# Reviewing minibinder replacements against NEURL4

The binder covers a surface of human Neuralized-like protein 4 (NEURL4) made of strands, loops and a short helical stretch. Hydrophobic side chains and exposed backbone lie together here, flanked by lysines and arginines. All structures and binding outcomes below are computational estimates, and none has been measured.

Target sequence: TLEFLENHGKNILLSNGNRTATRVASYNQGIVVINQPLVPQLLVQVRIDFLNRQWTSSLVLGVITCAPERLNFPASACALKRAAWLLRGRGVFHNGLKICEKFGPNLDTCPEGTILGLRLDSSGGLHLHVNGVDQGVAVPDVPQPCHALVDLYGQCEQVTIVNP

Starting minibinder, 98 residues: DEKERKIEEIIYRARELSDEGELEEALELIVEAIRLAVENKDEELLVMAIYIIANIAKELGDPELLEKVLELAEEAYERTKDPQIKWLIEYLEKAKEE

Here is the predicted structure of the unmutated complex.
């Protein structure tokens, strides 16, 4: 069963059998990681449950390629050892380097109820799904093993893992 | 420690400025962060900073800065063998061809 790992950002409270993550303070320290690595037959989906529009930026979605227990909150330790591949706003980033200017929707404008999905294809390509619709390959060759990550940043205060 | 936290704060600010398009200000900060990370021998923070200055160099379209970033990355790779740095070097070399 897909759950968020107990190792998470300091401002996260897990509930609903560890399938719901809520950021309960500030605008950051809201990283959660899915408890199983991505494999081609696995579609990880989260629903945006609650947004606070006072912030301009919203959630970050992606994968980490380091062991999940080594994610150092807030120091971005995954960027130093096992790269993070992130979808943020309209862009795709690897450790702060923008590798694609525009991919899929602008995550900063996704409304409550949006279902965002990640999966690997058989070639190691990372796909984004939005409300069940495959947006194509965001990253063509993600190193494996990798785990799906959601950063409940800014606007995004709650997400819940949902079944495909 | 306090030095590590200071360096992390500078890197974070540089990344924020770069994301906002304030590339010259971001560059000033990230160069300082790199200097401090080297002085403090903090390889993890150095790798983070190298990624940020690489992004800034690419956005500025400054080939001389890009070459300096590649030299820095190559030196860091030789010390660490960090596959994240290797990936970055390969990426930047491909970007130069365009």
């Amino acid at each position: 069963t897909l759950e968020f790992l107990e190792n998470h950002g300091k401002n996260i409270l897990l509930s609903n059998g560890n399938r719901t993550a809520t950021r309960v303070a500030s605008y950051n320290q809201g990283i959660v990681v899915i408890n199983q690595p991505l494999v081609p037959q696995l579609l990880v989906q989260v629903r945006i449950d609650f947004l606070n529009r006072q912030w301009t930026s919203s959630l970050v979605l992606g994968v980490i390629t380091c062991a999940p227990e080594r994610l150092n909150f807030p120091a971005s330790a995954c960027a130093l050892k096992r790269a993070a591949w992130l979808l943020r706003g309209r862009g795709v980033f690897h450790n702060g380097l923008k590798i694609c200017e525009k991919f899929g929707p602008n995550l900063d404008t996704c409304p409550e109820g949006t279902i965002l999905g990640l999966r690997l294809d058989s070639s190691g390509g990372l796909h984004l799904h939005v409300n069940g619709v495959d947006q194509g390959v965001a990253v063509p060759d993600v190193p494996q093993p990798c785990h799906a990550l959601v950063d409940l940043y800014g606007q995004c205060e709650q997400v819940t893992i949902v079944n495909p | 420690d306090e030095k590590e936290r200071k360096i992390e704060e500078i890197i974070y600010r540089a990344r924020e400025l770069s994301d906002e398009g304030e590339l010259e200000e971001a560059l000033e900060l990230i160069v300082e962060a790199i200097r401090l990370a080297v002085e403090n021998k903090d390889e993890e923070l150095l790798v983070m900073a190298i990624y940020i200055i690489a992004n800034i160099a690419k956005e500025l379209g400054d080939p001389e800065l890009l070459e300096k970033v590649l030299e820095l990355a190559e030196e860091a790779y030789e010390r660490t063998k960090d596959p994240q740095i290797k990936w970055l070097i390969e990426y930047l070399e491909k970007a130069k061809e365009e």

At the start, binder helices 3 and 5 lie against the target stretch from H94 to I99. Helix 5 also reaches target R82, A83 and W85, while helix 1 forms a salt bridge with target R88. Each trial alters the best design so far and is compared with it.

## Trial 1: Q to S at position 84

Binder Q84, in helix 5, rests against target R82 and hydrogen bonds to target N95 and the A83 backbone. With serine, the design ranks about level, and glutamine stays.

S84 only grazes target R82, but binder E8, Y12 and E44 gain contacts with target K81, S76 and R82, respectively. These may offset the lost hydrogen bonds.

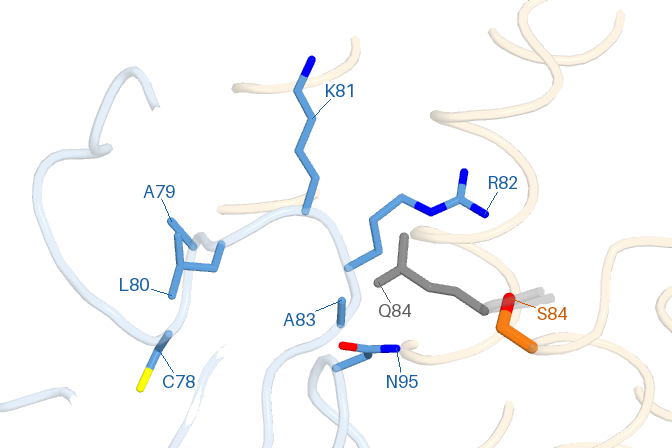
Q to S at position 84, with the old side chain gray, the new one orange, and target residues including R82, A83 and N95 blue. Here and below, any dashes link polar atoms that lie close in one sampled model; the description keeps to bonds found in a majority of the models.

## Trial 2: Q to K at position 84

Lysine replaces the same glutamine beside target R82, A83 and N95. The variant scores far below the start and is dropped.

The prediction cannot place the binder reliably. A positive charge near target R82 is probably unwelcome, and lysine's side chain cannot accept hydrogen bonds.

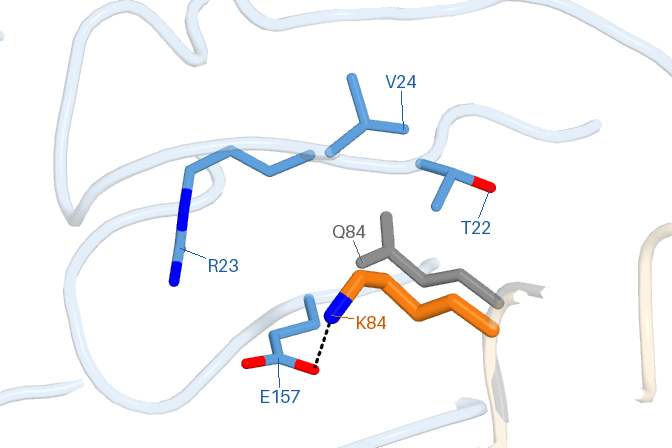
Q to K at position 84, with the old binder overlaid on the new pose and target T22, R23, V24 and E157 drawn.

## Trial 3: Y to D at position 91

Binder Y91, in helix 5, covers target L97 and I99. Aspartate comes out far behind in the prediction, so tyrosine remains.

No dependable binding arrangement emerges. A short, charged side chain is likely a poor substitute for a ring lying over hydrophobic residues.

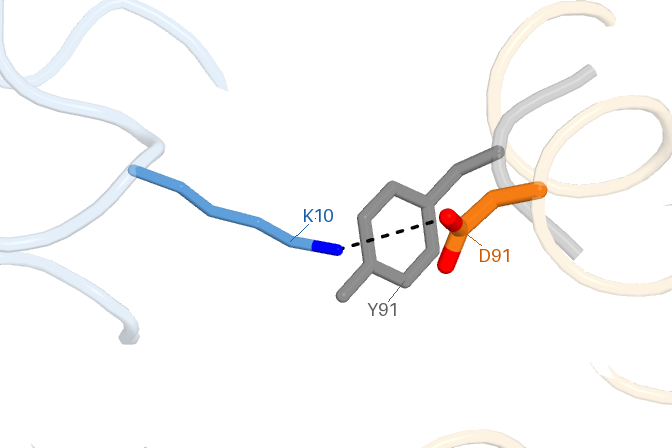
Y to D at position 91, with the old binder overlaid on the new pose and target K10 drawn.

## Trial 4: Q to E at position 84

This replacement adds a negative charge while preserving the shape of the glutamine that meets target R82, A83 and N95. It ranks better and becomes the best design so far.

E84 retains the hydrogen bonds to target N95 and the A83 backbone and also bonds to target H94. That added bond may explain the gain. Nearby positive charge could help too, although E84 forms no modelled salt bridge.

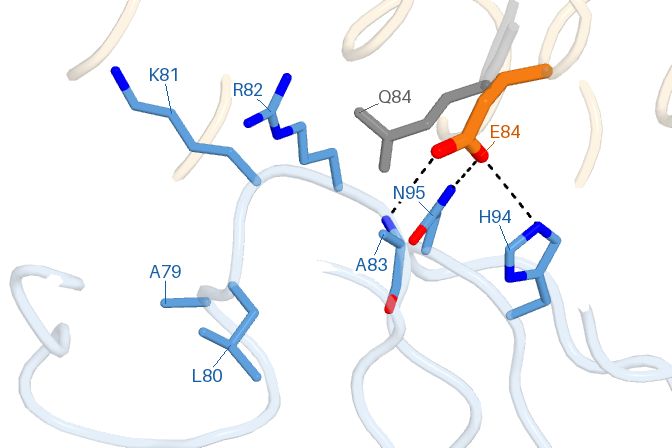
Q to E at position 84, shown with target R82, A83, H94 and N95.

## Trial 5: Y to L at position 51

In helix 3, binder Y51 leans on target H94 and N95. Leucine ranks far worse and is not kept.

The binder's placement becomes uncertain. Hydrophobic character alone seems insufficient here, perhaps because leucine lacks tyrosine's flat ring, reach and hydroxyl.

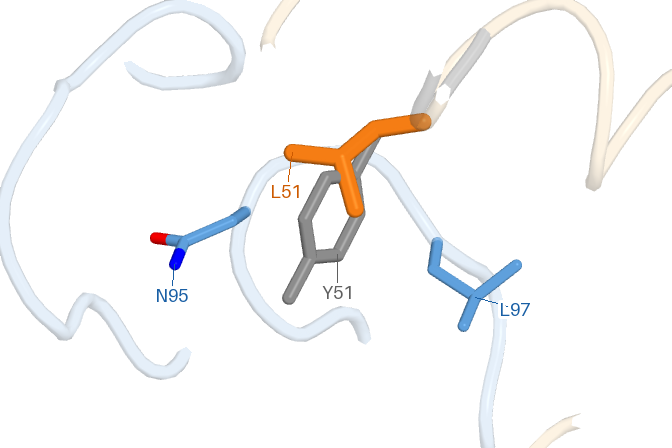
Y to L at position 51, with the old binder overlaid on the new pose and target N95 and L97 drawn.

## Trial 6: M to D at position 48

Binder M48, also in helix 3, lies against target K81. The aspartate variant scores far below the best design so far and is set aside.

The model finds no convincing fit, despite the opposite charge on offer. Position 48 probably needs to cover the lysine's hydrocarbon stem more than to pair with its charged tip.

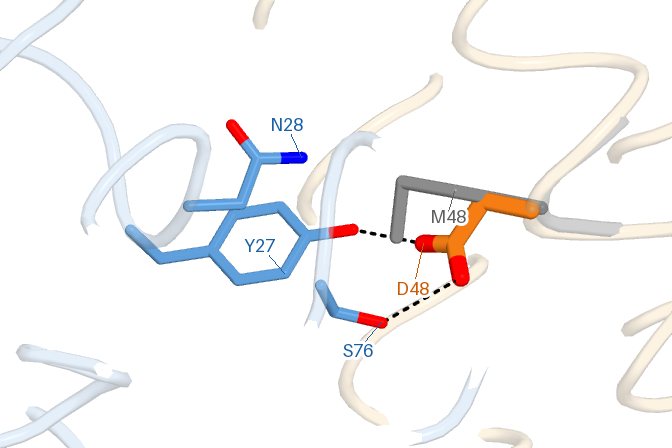
M to D at position 48, with the old binder overlaid on the new pose and target Y27, N28 and S76 drawn.

## Trial 7: M to W at position 48

Tryptophan takes the place of the methionine touching target K81. This design comes out far ahead in the prediction, and W48 is carried forward with E84.

W48 spans target A79 and K81, and binder E8 and L45 also settle against that lysine. Broader nonpolar packing plausibly drives the gain, even though binder R15 now sits near the like charge of target R88.

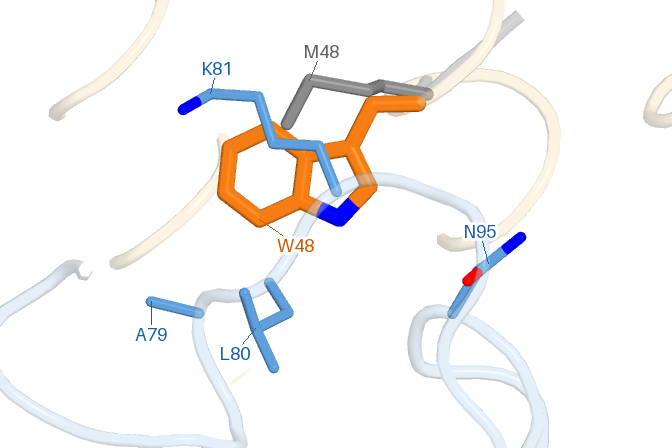
M to W at position 48, shown with target A79, L80, K81 and N95.

## Trial 8: E to M at position 8 and R to L at position 15

In helix 1, binder E8 touches target K81 and forms a salt bridge with it, while binder R15 meets target C78 near R88. Together the replacements rank worse, and neither is adopted.

Neither M8 nor L15 holds a lasting contact. Binder E59 loses its salt bridge to target K98 and binder W87 leaves target L97, although binder E44 gains packing against target K81 and R82. The losses may outweigh any relief from repulsion, but the two replacements cannot be judged separately.

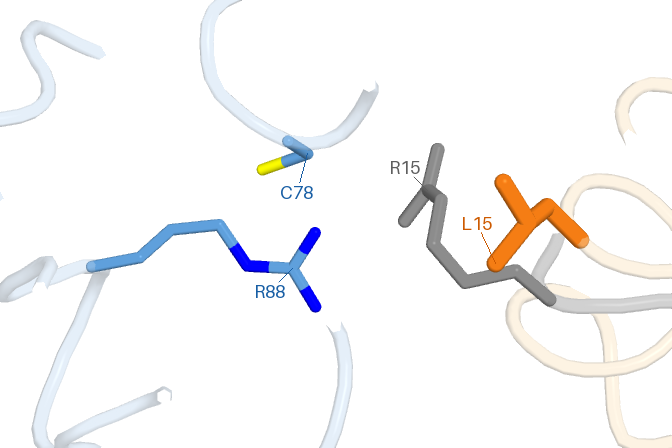
R to L at position 15, shown with target C78 and R88.

## Trial 9: N to I at position 55 and E to Y at position 84

Binder N55, in helix 3, touches target L97 and hydrogen bonds to the K98 backbone. Binder E84 rests on target R82 and bonds to A83, H94 and N95. The pair scores far below the best design so far and is discarded.

No trustworthy complex is predicted. Disrupted hydrogen bonding is a likely cause, though either replacement could be responsible.

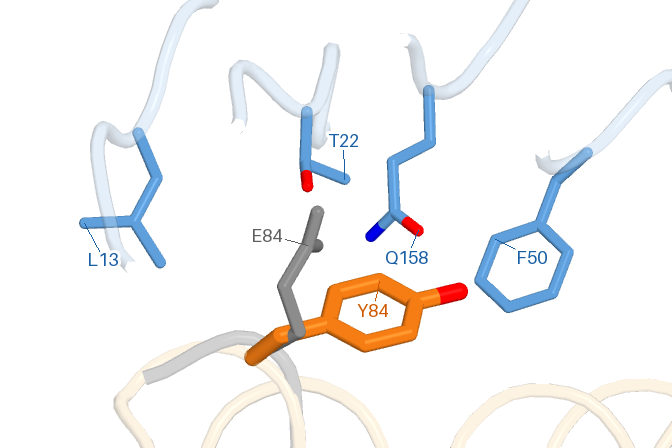
E to Y at position 84, with the old binder overlaid on the new pose and target L13, T22, F50 and Q158 drawn.

## Trial 10: R to F at position 15 and K to Q at position 58

Binder R15 contacts target C78 close to R88, and binder K58, in helix 3, hydrogen bonds to the target K98 backbone. The combination ranks better, so both replacements are carried forward.

F15 lies against target C78 and G96, and Q58 preserves the backbone bond, while binder E8 loses its packing against target K81. Added aromatic contact and less positive charge facing a basic surface may both contribute, but neither replacement is tested alone.

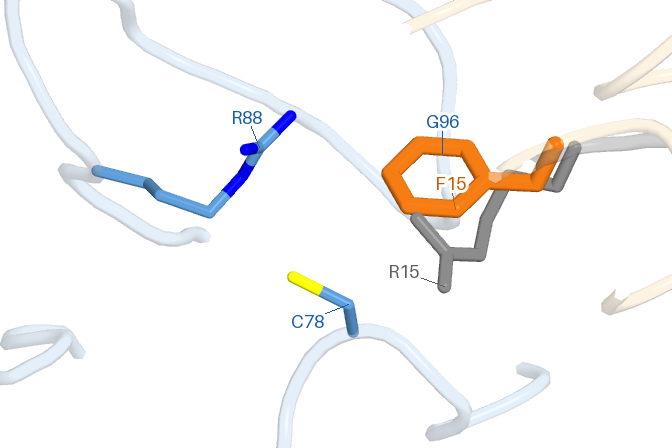
R to F at position 15, shown with target C78, R88 and G96.

## Trial 11: E to W at position 84

Binder E84 sits against target R82, bonded to H94, N95 and the A83 backbone. Tryptophan leaves the design far behind in the prediction, and glutamate stays.

W84 touches target R82, A83 and H94 without those hydrogen bonds. Binder Y51 also loses its bond to target H94, and binder W87 its contact with target L97. The bulky ring appears to disturb its neighbors, at a cost that new contacts from binder E8, F15 and E44 do not repay.

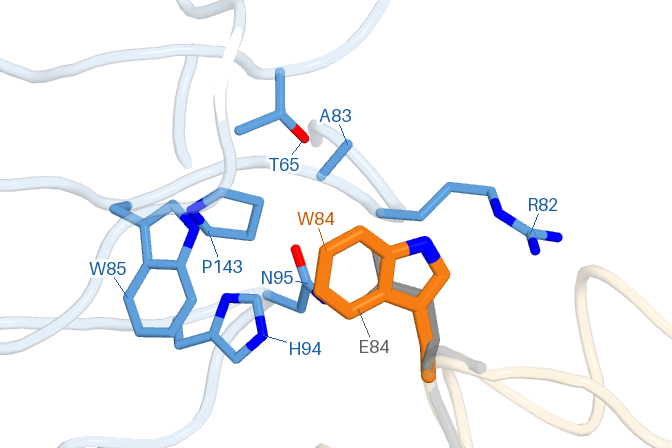
E to W at position 84, shown with target R82, A83, W85, H94 and N95.

## Trial 12: W to I at position 48 and I to L at position 52

Along helix 3, binder W48 covers target A79 and K81, and binder I52 meets target G96. The ranking is essentially unchanged, and the best design so far stands.

I48 contacts target K81 and R82, while L52 has no stable partner. Binder E8 loses its salt bridge and binder Y12 its packing, but binder F15 reaches target K81 and binder E44 forms a salt bridge with target R82. These shifts may balance, suggesting that position 48 can accept another hydrophobic residue.

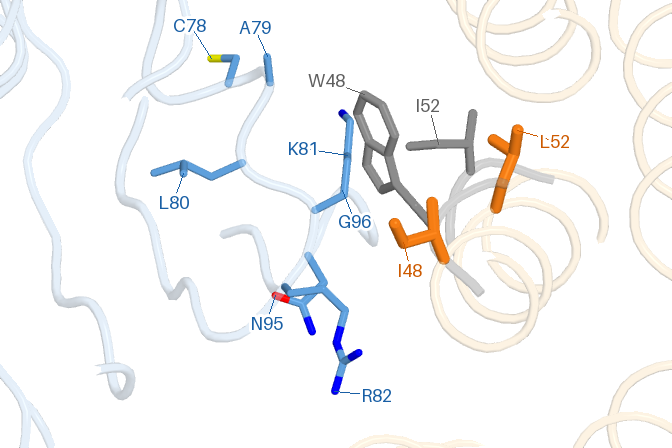
W to I at position 48 and I to L at position 52, shown with target A79, K81, R82 and G96.

## Trial 13: W to D at position 87

Binder W87, in helix 5, nestles against target W85, H94 and L97. With aspartate the design ranks far worse, so tryptophan is retained.

The binder has no well-defined position in the prediction. Aspartate presumably leaves this largely nonpolar patch uncovered and brings a charge that is costly to bury.

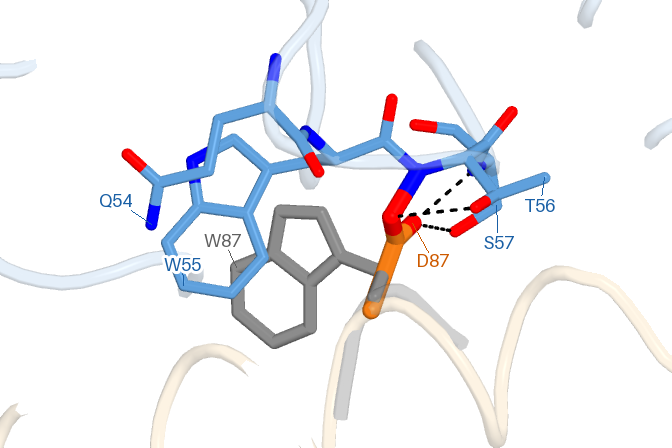
W to D at position 87, with the old binder overlaid on the new pose and target Q54, W55, T56 and S57 drawn.

## Trial 14: D to Y at position 19

Binder D19, in helix 1, forms the salt bridge with target R88. Tyrosine scores about the same and is not taken forward.

Y19 lies against target R88 and F93, binder F15 also reaches F93, and binder E16 takes over the salt bridge. These gains may compensate for removing aspartate and for binder Y51 slipping off target L97.

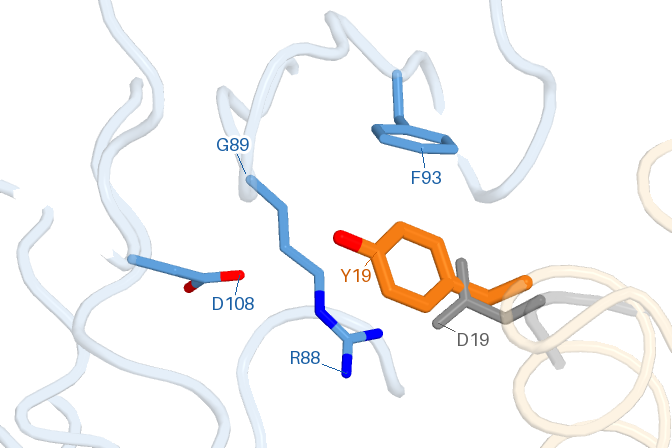
D to Y at position 19, shown with target R88, G89, F93 and D108.

## The resulting design

The overall best comes from trial 10 and ranks far better than the start, with a confidently predicted interface. It carries R to F at position 15, M to W at position 48, K to Q at position 58 and Q to E at position 84.

Final sequence: DEKERKIEEIIYRAFELSDEGELEEALELIVEAIRLAVENKDEELLVWAIYIIANIAQELGDPELLEKVLELAEEAYERTKDPEIKWLIEYLEKAKEE

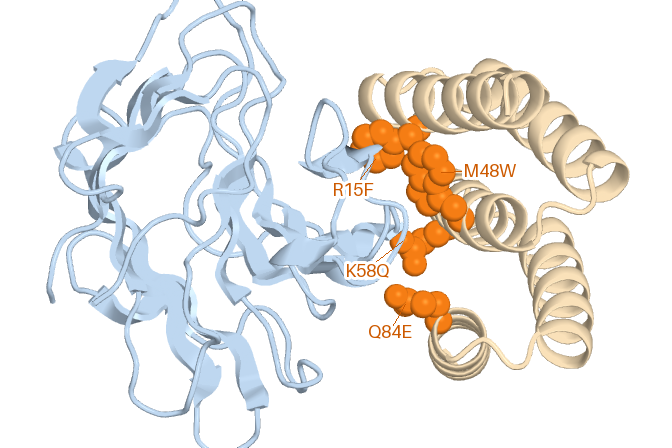
The whole final complex, with the target pale blue, the binder pale orange and side chains that differ from the start as orange spheres.

## What this target wants from a binder

The predictions favor an aromatic core of binder Y51, W87 and Y91 over target W85, H94, N95, L97 and I99. They also favor a hydrophobic residue at position 48 against target K81, with tryptophan far ahead of methionine. At position 84, glutamate does best among the residues tried, hydrogen bonding to target H94, N95 and the A83 backbone.

Binder N55 and Q58 supply polar contacts to the target K98 backbone, and binder F15 covers target C78 and G96, though these positions are tested only in paired replacements. Position 19 accepts either aspartate or tyrosine beside target R88.

The predictions argue against lysine or tryptophan at position 84, leucine at 51, and aspartate at 48, 87 or 91. Negative charge appears to suit this basic surface where it finds a polar partner without displacing hydrophobic packing.